# Mutating a nanobody against a Rhodobacterales calcium-binding protein

The target is a calcium-binding protein from Rhodobacterales, possibly a single domain of it: MYGGAGNDLLRGGLGGSATDILYGGTGEDTLYGGDGADILYGVDGDDTLYMRGQDRVTGGDGEDDFKTDGWYDTNSVLLKTGNDDFATIEDFSSNGNKSDFLIVEVPSNAAGTFTLATVESPVGSGVYDVQLIKDGSETTVVAKVTNGGADLRVGDNLRIVKI

Starting nanobody, numbered sequentially along the chain: QVQLQESGGGLVQAGGSLRLSCAASGNIFKYFLMGWYRQAPGKERELVAGIFSDGGTKYADSVKGRFTISRDNAKNTVYLQMNSLKPEDTAVYYCAVRELWDRDTGKPKKYWGQGTQVTVSS

This is the structural model for those sequences.
């Protein structure tokens, strides 16, 4: 699926296990992988990539937002185990000319305290797990970053947003 | 449509200071991030400093310790205090506000001001 030029909205299939491949192209694009293990390429421009379980996501050039959600319901019950229900970001960048964001969305009315942490896993690999922590103890991996994860900074480019 | 009006640019000698202002139409709290980008000749536009809706701040590494972003909610205004200016800071500075896209909006991610020139002479 190709957006081409312009600010495009691309939605992968719903309700299936089929892999969708989405290319944003140029411009500010919004990509939704949908169900299944999808492959999302923002390409050029400032893109927004909504990630779901097992998606592989490449933002490309520009300031990209990587968004993941659906971890807790409005009663603060964990909906996903996090073992393999998380996406992989293949190119996070936070150098001076580019400022990607990784956004973890939680329900605005969810009870409890939510925080984020990063863990290099394994140590020395350059590969980072992003952890969502409820009440200081319930830890769920919500994303993996295979390139650029050392630039993740909680409270800066790695943030919780309550929706 | 948000309207952004920058002021405070100009010519200054290296080591000097400037304060940029950006007046926003409407409630400044509704935006995810508001702040300043800059574009030097022949370069891509880059984020300089921003203030999140929750009050947190973000700075480019090249300006940390020299620039301070703040806001005045009563005036719907964001300020950039630029100290210890260097010739490398010469650029057009753009006020910007940034929404987080929701799942069904077709609105732009960013809204831009007109830009204000900052020139730092050696």
């Amino acid at each position: 699926m190709y957006g081409g030029a312009g600010n495009d909205l691309l939605r992968g299939g719903l309700g299936g296990s089929a892999t969708d491949i989405l290319y944003g192209g140029t411009g500010e694009d919004t990509l939704y992988g949908g169900d299944g293990a999808d492959i999302l390429y923002g390409v050029d421009g400032d893109d927004t990539l909504y990630m779901r379980g097992q998606d592989r996501v490449t933002g490309g050039d520009g300031e990209d937002d990587f968004k993941t959600d659906g971890w807790y319901d409005t009663n603060s019950v964990l909906l996903k185990t996090g073992n393999d229900d998380f996406a992989t970001i293949e190119d996070f960048s936070s150098n001076g000319n580019k400022s990607d964001f990784l956004i973890v969305e939680v329900p605005s009315n969810a009870a409890g305290t939510f925080t984020l942490a990063t863990v290099e896993s394994p140590v020395g690999s350059g590969v980072y797990d992003v952890q969502l922590i409820k009440d200081g103890s319930e830890t769920t991996v919500v994303a993996k970053v295979t390139n650029g994860g050392a630039d993740l900074r909680v409270g800066d480019n790695l943030r919780i947003v309550k929706i | 449509q948000v309207q952004l009006q920058e002021s405070g640019g100009g010519l200054v000698q290296a080591g000097g200071s400037l304060r940029l202002s950006c007046a926003a139409s409407g409630n400044i709290f509704k935006y995810f991030l508001m702040g300043w980008y800059r574009q030097a000749p022949g370069k891509e536009r880059e984020l300089v400093a921003g203030i999140f809706s929750d009050g947190g701040t973000k700075y480019a590494d090249s300006v940390k310790g020299r620039f301070t972003i703040s806001r005045d909610n009563a005036k719907n205004t964001v300020y950039l205090q630029m100290n210890s200016l260097k010739p490398e800071d010469t650029a057009v500075y753009y006020c910007a506000v940034r929404e987080l896209w929701d799942r069904d909006t077709g609105k732009p991610k960013k809204y831009w001001g007109q830009g204000t020139q900052v020139t730092v002479s050696s």

All structures and outcomes here are computational predictions, untested by experiment.

## CDR3 and CDR1

The first variant combines R98→D and K110→R in the binder's CDR3, and the modelled interface deteriorates sharply. No reliable pose emerges. In the parent sequence, R98 pairs with target D65 and rests on target F101, while K110 pairs with target D46 and E63. Arginine preserves the charge at 110, but aspartate at 98 would face another acid, a plausible source of repulsion.

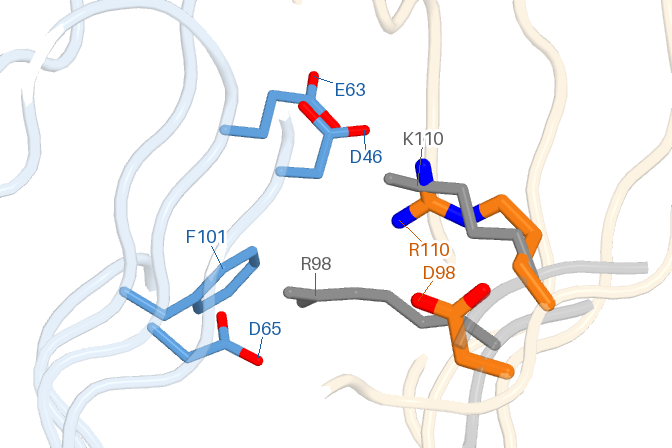
K110→R and R98→D overlaid on the parent pose near target D46, E63, D65 and F101, with old side chains gray, new ones orange and target residues blue. The close-ups each come from a single predicted structure, whose polar contacts are dashed; some don't hold up in repeat predictions, and the text doesn't count them.

With F32→Y in CDR1 and R103→H in CDR3, the modelled interface deteriorates badly, leaving the pose uncertain. Binder F32 normally lies against target F101 and R159. Binder R103 forms salt bridges with target D69 and E105, which a shorter, mostly neutral histidine would struggle to keep. Either mutation could be responsible.

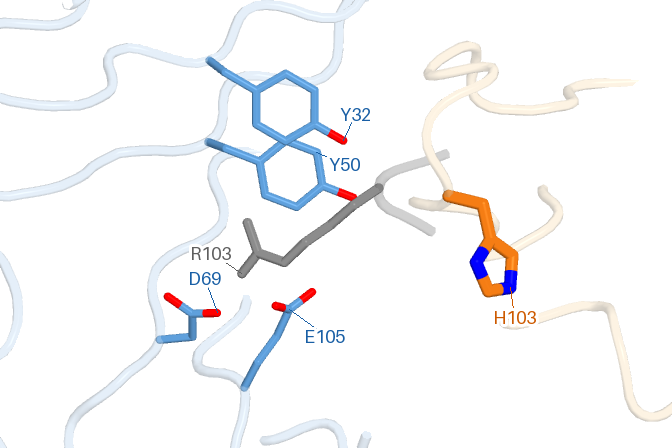
R103→H with target Y32, Y50, D69 and E105.

F32→R alone makes the modelled interface deteriorate severely, with no dependable placement. It replaces a ring suited to target F101 with a positive charge near target R159, probably costing packing and adding repulsion.

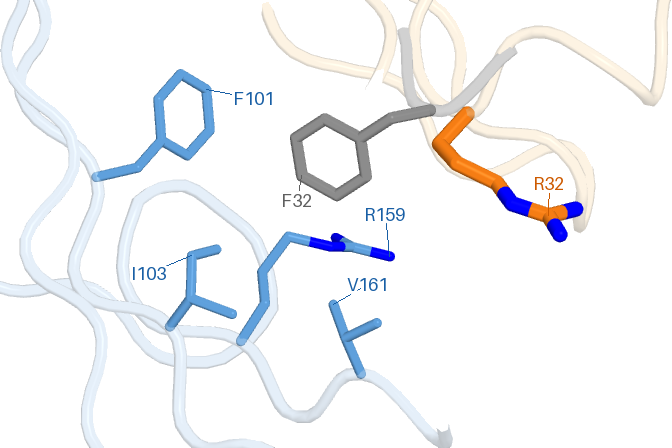
F32→R overlaid on the parent pose, with target F101, I103, R159 and V161.

Next come R98→M, D102→E and K109→R, all in CDR3. The modelled interface deteriorates greatly, and the binder finds no settled position. Methionine cannot reproduce R98's salt bridge to target D65. Arginine may fit poorly where K109 reaches target D65, T48 and the D47 backbone, whereas binder D102 has little contact to lose.

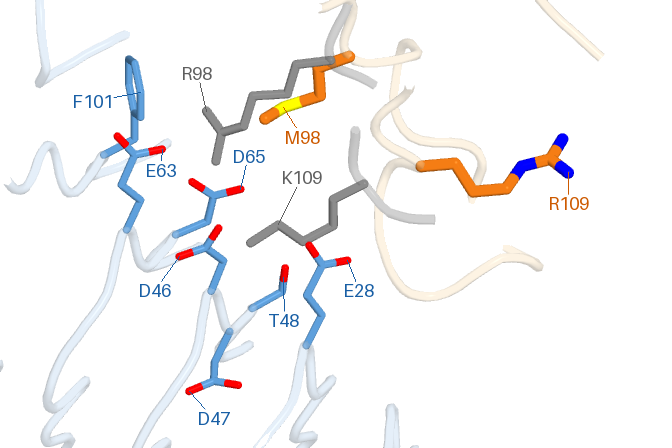
K109→R and R98→M overlaid on the parent pose, with target residues including D47, T48, D65 and F101.

## CDR2 and accompanying loop positions

Pairing F52→V in CDR2 with K110→P in CDR3 causes a steep deterioration of the modelled interface. There is no trustworthy pose to inspect. Valine offers less surface than the ring lying against target F101 and R159, and proline removes the charge that engages target D46 and E63.

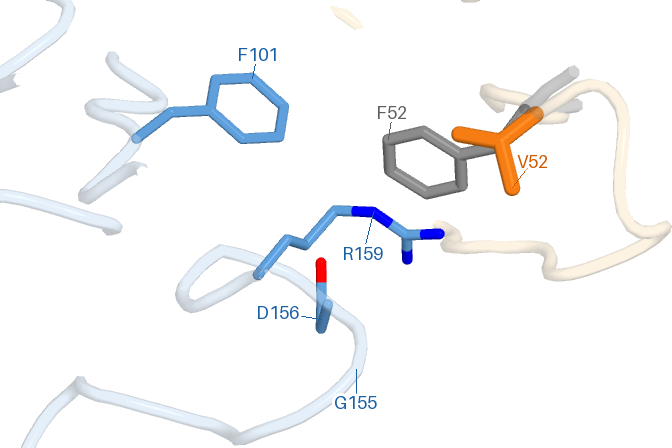
F52→V overlaid on the parent pose, with target F101, G155, D156 and R159.

With K30→S in CDR1 and D54→S in CDR2, the modelled interface improves. Binder position 30 has no persistent contact before or after. Position 54 trades a salt bridge with target R159 for hydrogen bonds to target D156 and the G155 backbone, so a small neutral donor may suit this spot beside an acid.

The pose also shifts. Binder L47, in the framework, now meets target N97 and K98, binder F52 moves from target R159 toward D156, and binder K58 leaves target F101 and D156. Both mutations enter the parent sequence, their individual shares unresolved.

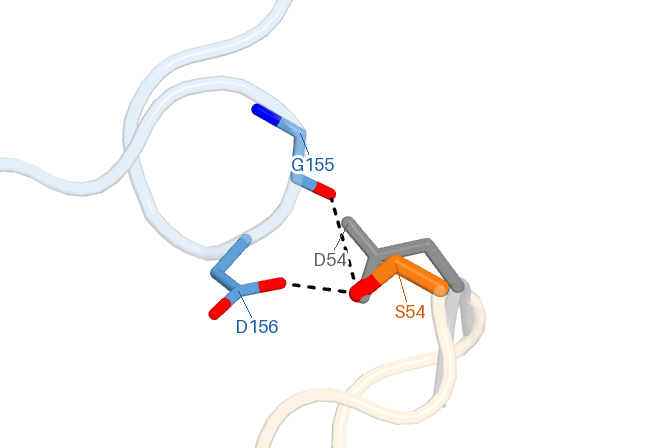
D54→S beside target G155 and D156, with the old binder overlaid on the new pose.

K58→R follows in CDR2. The modelled interface improves, and the mutation is retained. In the shifted pose, lysine hydrogen-bonds to the target N95 backbone and touches target G96 and S99. Arginine bonds to the target K98 backbone instead, keeping the S99 contact and a salt bridge to target D151. Its broad guanidinium group may bridge the backbone and the acid more comfortably.

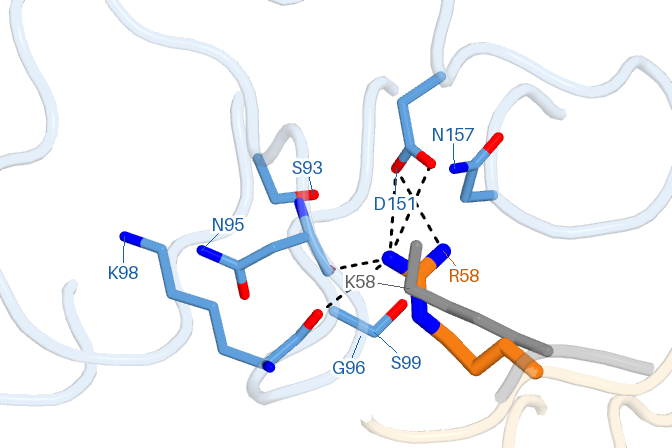
K58→R with target residues including N95, K98, S99 and D151.

Under F52→I, D102→N and D104→S together, the modelled interface deteriorates heavily and the placement becomes unreliable. The two CDR3 aspartates make little or no contact in the parent sequence, while binder F52 rests against target F101, D156 and N157. Replacing its flat ring with a branched chain is a reasonable suspect.

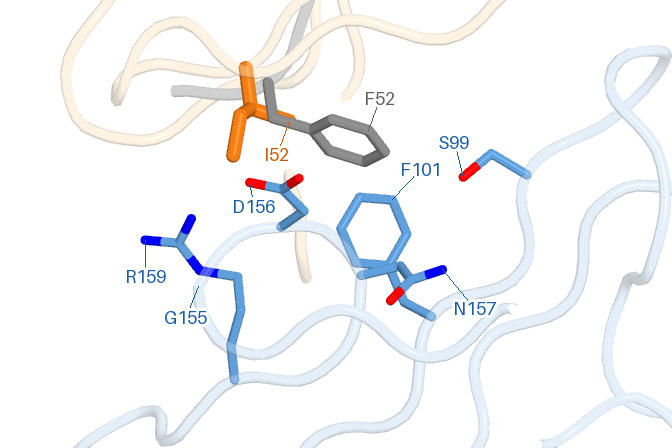
F52→I overlaid on the parent pose, with target residues including F101, D156 and N157.

The modelled interface deteriorates sharply with F52→W and the CDR3 mutation P108→A, which yield no credible pose. Tryptophan stays aromatic but may be too bulky beside target F101, D156 and N157. Binder P108 only grazes target E28, though losing proline could loosen the loop.

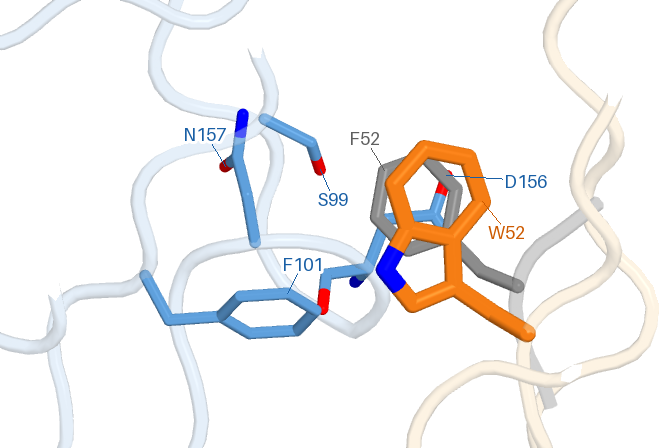
F52→W with target S99, F101, D156 and N157.

Combining F52→Y and Y59→F in CDR2 with L100→G in CDR3 improves the modelled interface. Tyrosine keeps the ring's packing against target F101, D156 and N157 and adds a hydrogen bond to target S99. Binder position 59 still just brushes target G96, and glycine gives up leucine's contacts with target F101 and I103. The new hydrogen bond is an appealing explanation, but no variant isolates it. All three mutations pass into the parent sequence.

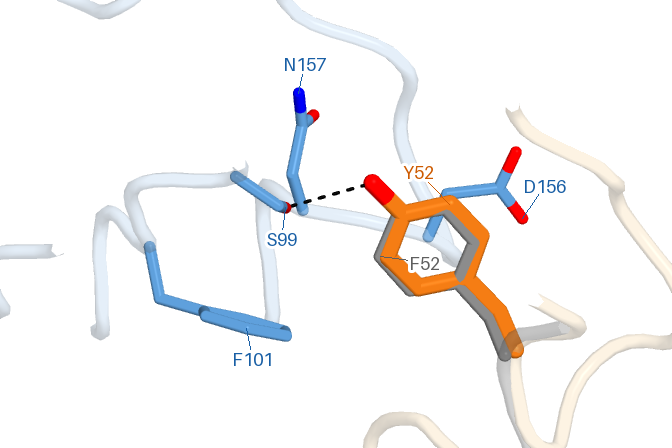
F52→Y with target S99, F101, D156 and N157.

## The target's acidic residues and loop backbone

R58→S with K109→D brings a large deterioration of the modelled interface. In the current parent sequence, binder R58 bonds to the backbones of target N95 and K98, touches G96 and S99, and pairs with D151. Serine retains only a glancing contact with G96. Aspartate at binder 109 loses the links to target D47 and D65. New hydrogen bonds from binder Y52 to target S94 and binder T57 to target R153 apparently cannot compensate.

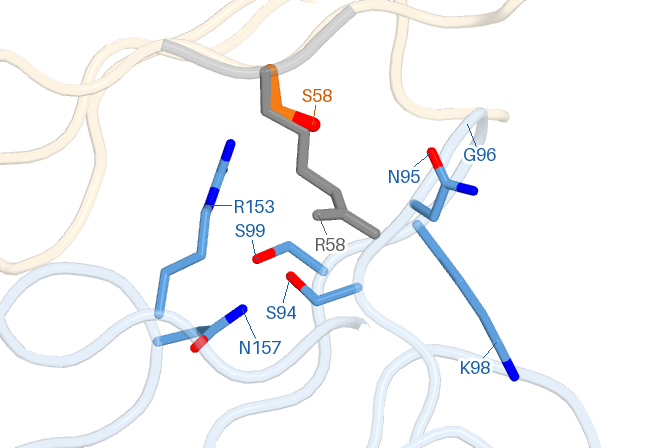
R58→S with target residues including N95, G96, K98 and S99.

S54→T, R98→D and G100→D together leave the modelled interface severely deteriorated, without a stable placement. Threonine keeps a hydroxyl but could crowd target G155 and D156. The aspartates add negative charge toward an acidic surface and remove the salt bridge to target D65.

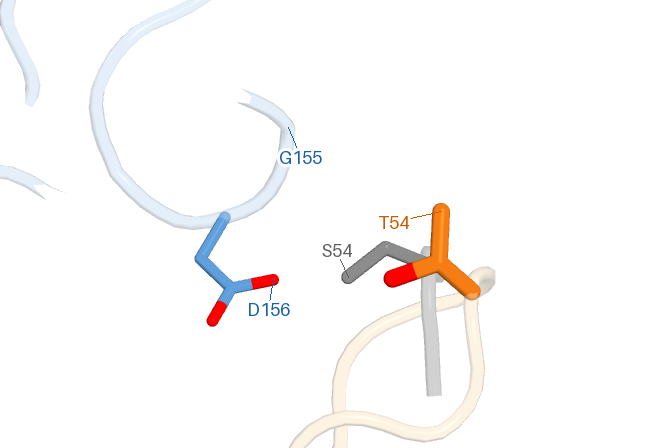
S54→T overlaid on the parent pose beside target G155 and D156.

On the single reversion R58→K, the modelled interface deteriorates. Lysine keeps the target K98 backbone bond and S99 contact but loses target N95, G96 and D151. The backbone bond between binder A60 and target G96 also disappears. Both direct comparisons thus favor arginine, suggesting that shape and hydrogen bonding matter beyond charge.

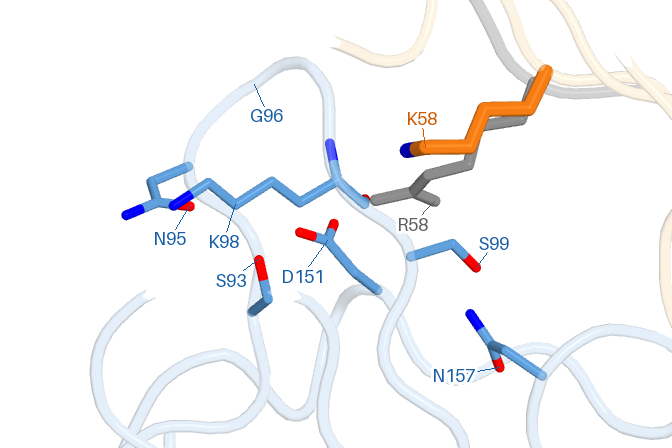
R58→K with target residues including N95, G96, K98 and D151.

P108→H also makes the modelled interface deteriorate. Proline has no lasting contact here, whereas histidine packs against and hydrogen-bonds to target D65, and binder R103 gains a salt bridge to target D69. However, binder R58 loses target N95 and S99, and binder K109 loses the target D47 backbone. The local gain seems to disturb more useful contacts.

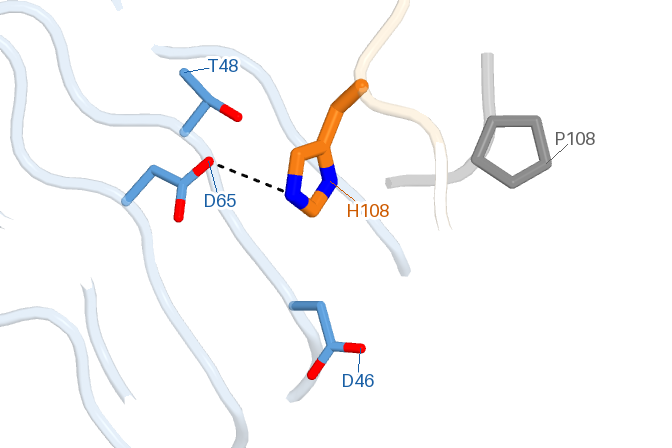
P108→H near target D46, T48 and D65, with the old binder overlaid on the new pose.

Three CDR2 mutations, Y52→G, G56→D and R58→S, make the modelled interface deteriorate drastically. No convincing pose remains. The variant strips out the ring against target F101 and the arginine reaching target D151, and may put a repelling acid beside target D156.

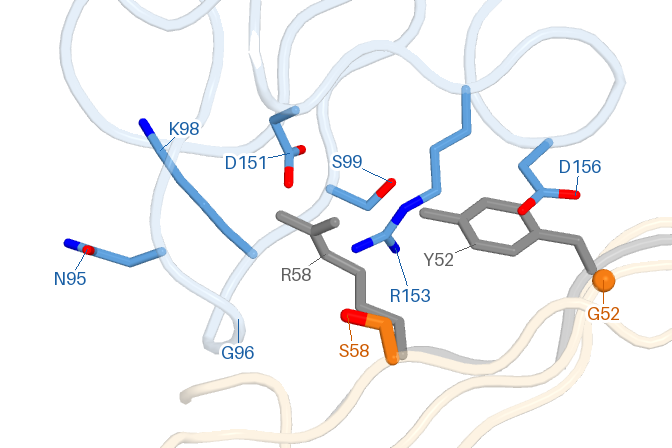
R58→S and Y52→G overlaid on the parent pose, with target residues including K98, S99, D151 and D156.

With D102→E and D104→R in CDR3, the modelled interface deteriorates greatly. Binder position 102 moves clear of the like-charged target E105. At 104, a faint contact with target Y50 becomes a backbone hydrogen bond, and arginine pairs with target D69 but approaches the positive target R52. Binder K109 loses both target D47 and D65, which may outweigh these gains and the new hydrogen bonds to target N97 and R153 elsewhere.

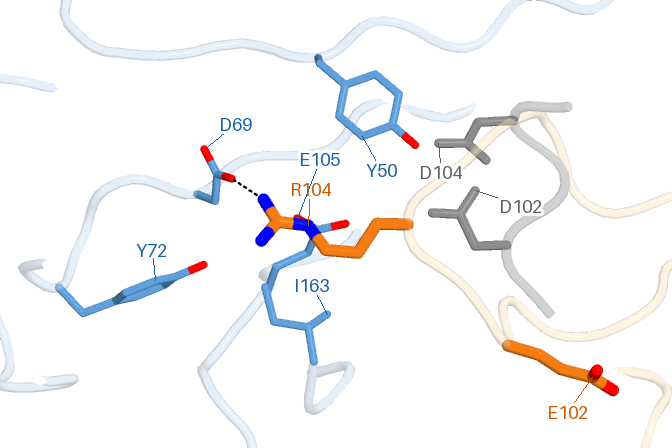
D104→R and D102→E near target Y50, D69 and E105, with the old binder overlaid on the new pose.

S54→G with D102→N gives a deterioration of the modelled interface. Asparagine removes the like-charge pairing with target E105 and only skims target K67. Glycine forfeits serine's hydrogen bonds to target G155 and D156, a loss that a new backbone bond from binder G56 to target D156 may not cover.

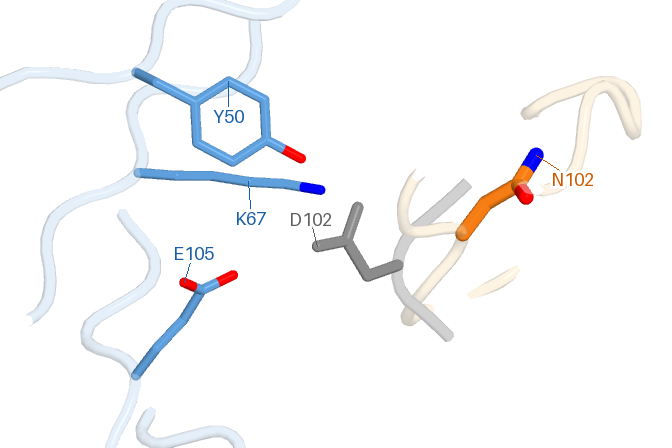
D102→N with target Y50, K67 and E105.

## The complex as a whole

The best design carries K30→S, F52→Y, D54→S, K58→R, Y59→F and L100→G. Its modelled interface is confidently predicted and greatly improved over the start.

Final sequence: QVQLQESGGGLVQAGGSLRLSCAASGNIFSYFLMGWYRQAPGKERELVAGIYSSGGTRFADSVKGRFTISRDNAKNTVYLQMNSLKPEDTAVYYCAVREGWDRDTGKPKKYWGQGTQVTVSS

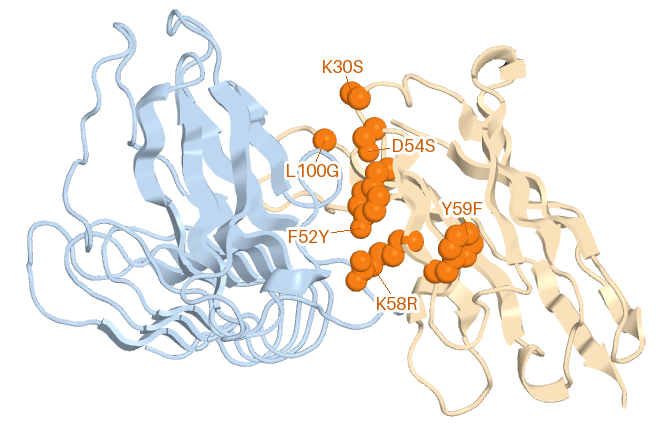
The final complex, with the target pale blue, the binder pale orange and side chains that differ from the start as orange spheres.

The predictions favor aromatic rings at binder 32 and 52, both against target F101: phenylalanine at 32, and tyrosine at 52, where it also reaches target S99. They favor serine at binder 54 beside target G155 and D156, and most clearly arginine at 58, linking target D151 with the N95–S99 loop. The framework supports this arrangement, with binder L47 and A60 bonding to that loop's backbone and binder Y37 to target E63.

In CDR3, the predictions favor keeping R98, K109 and K110 opposite target D46, E63 and D65, although these positions change only alongside others. They disfavor arginine at binder 32, acids at 98 or 109, smaller or bulkier replacements for the ring at 52, and new CDR3 contacts that come at the expense of those made by R58 or K109.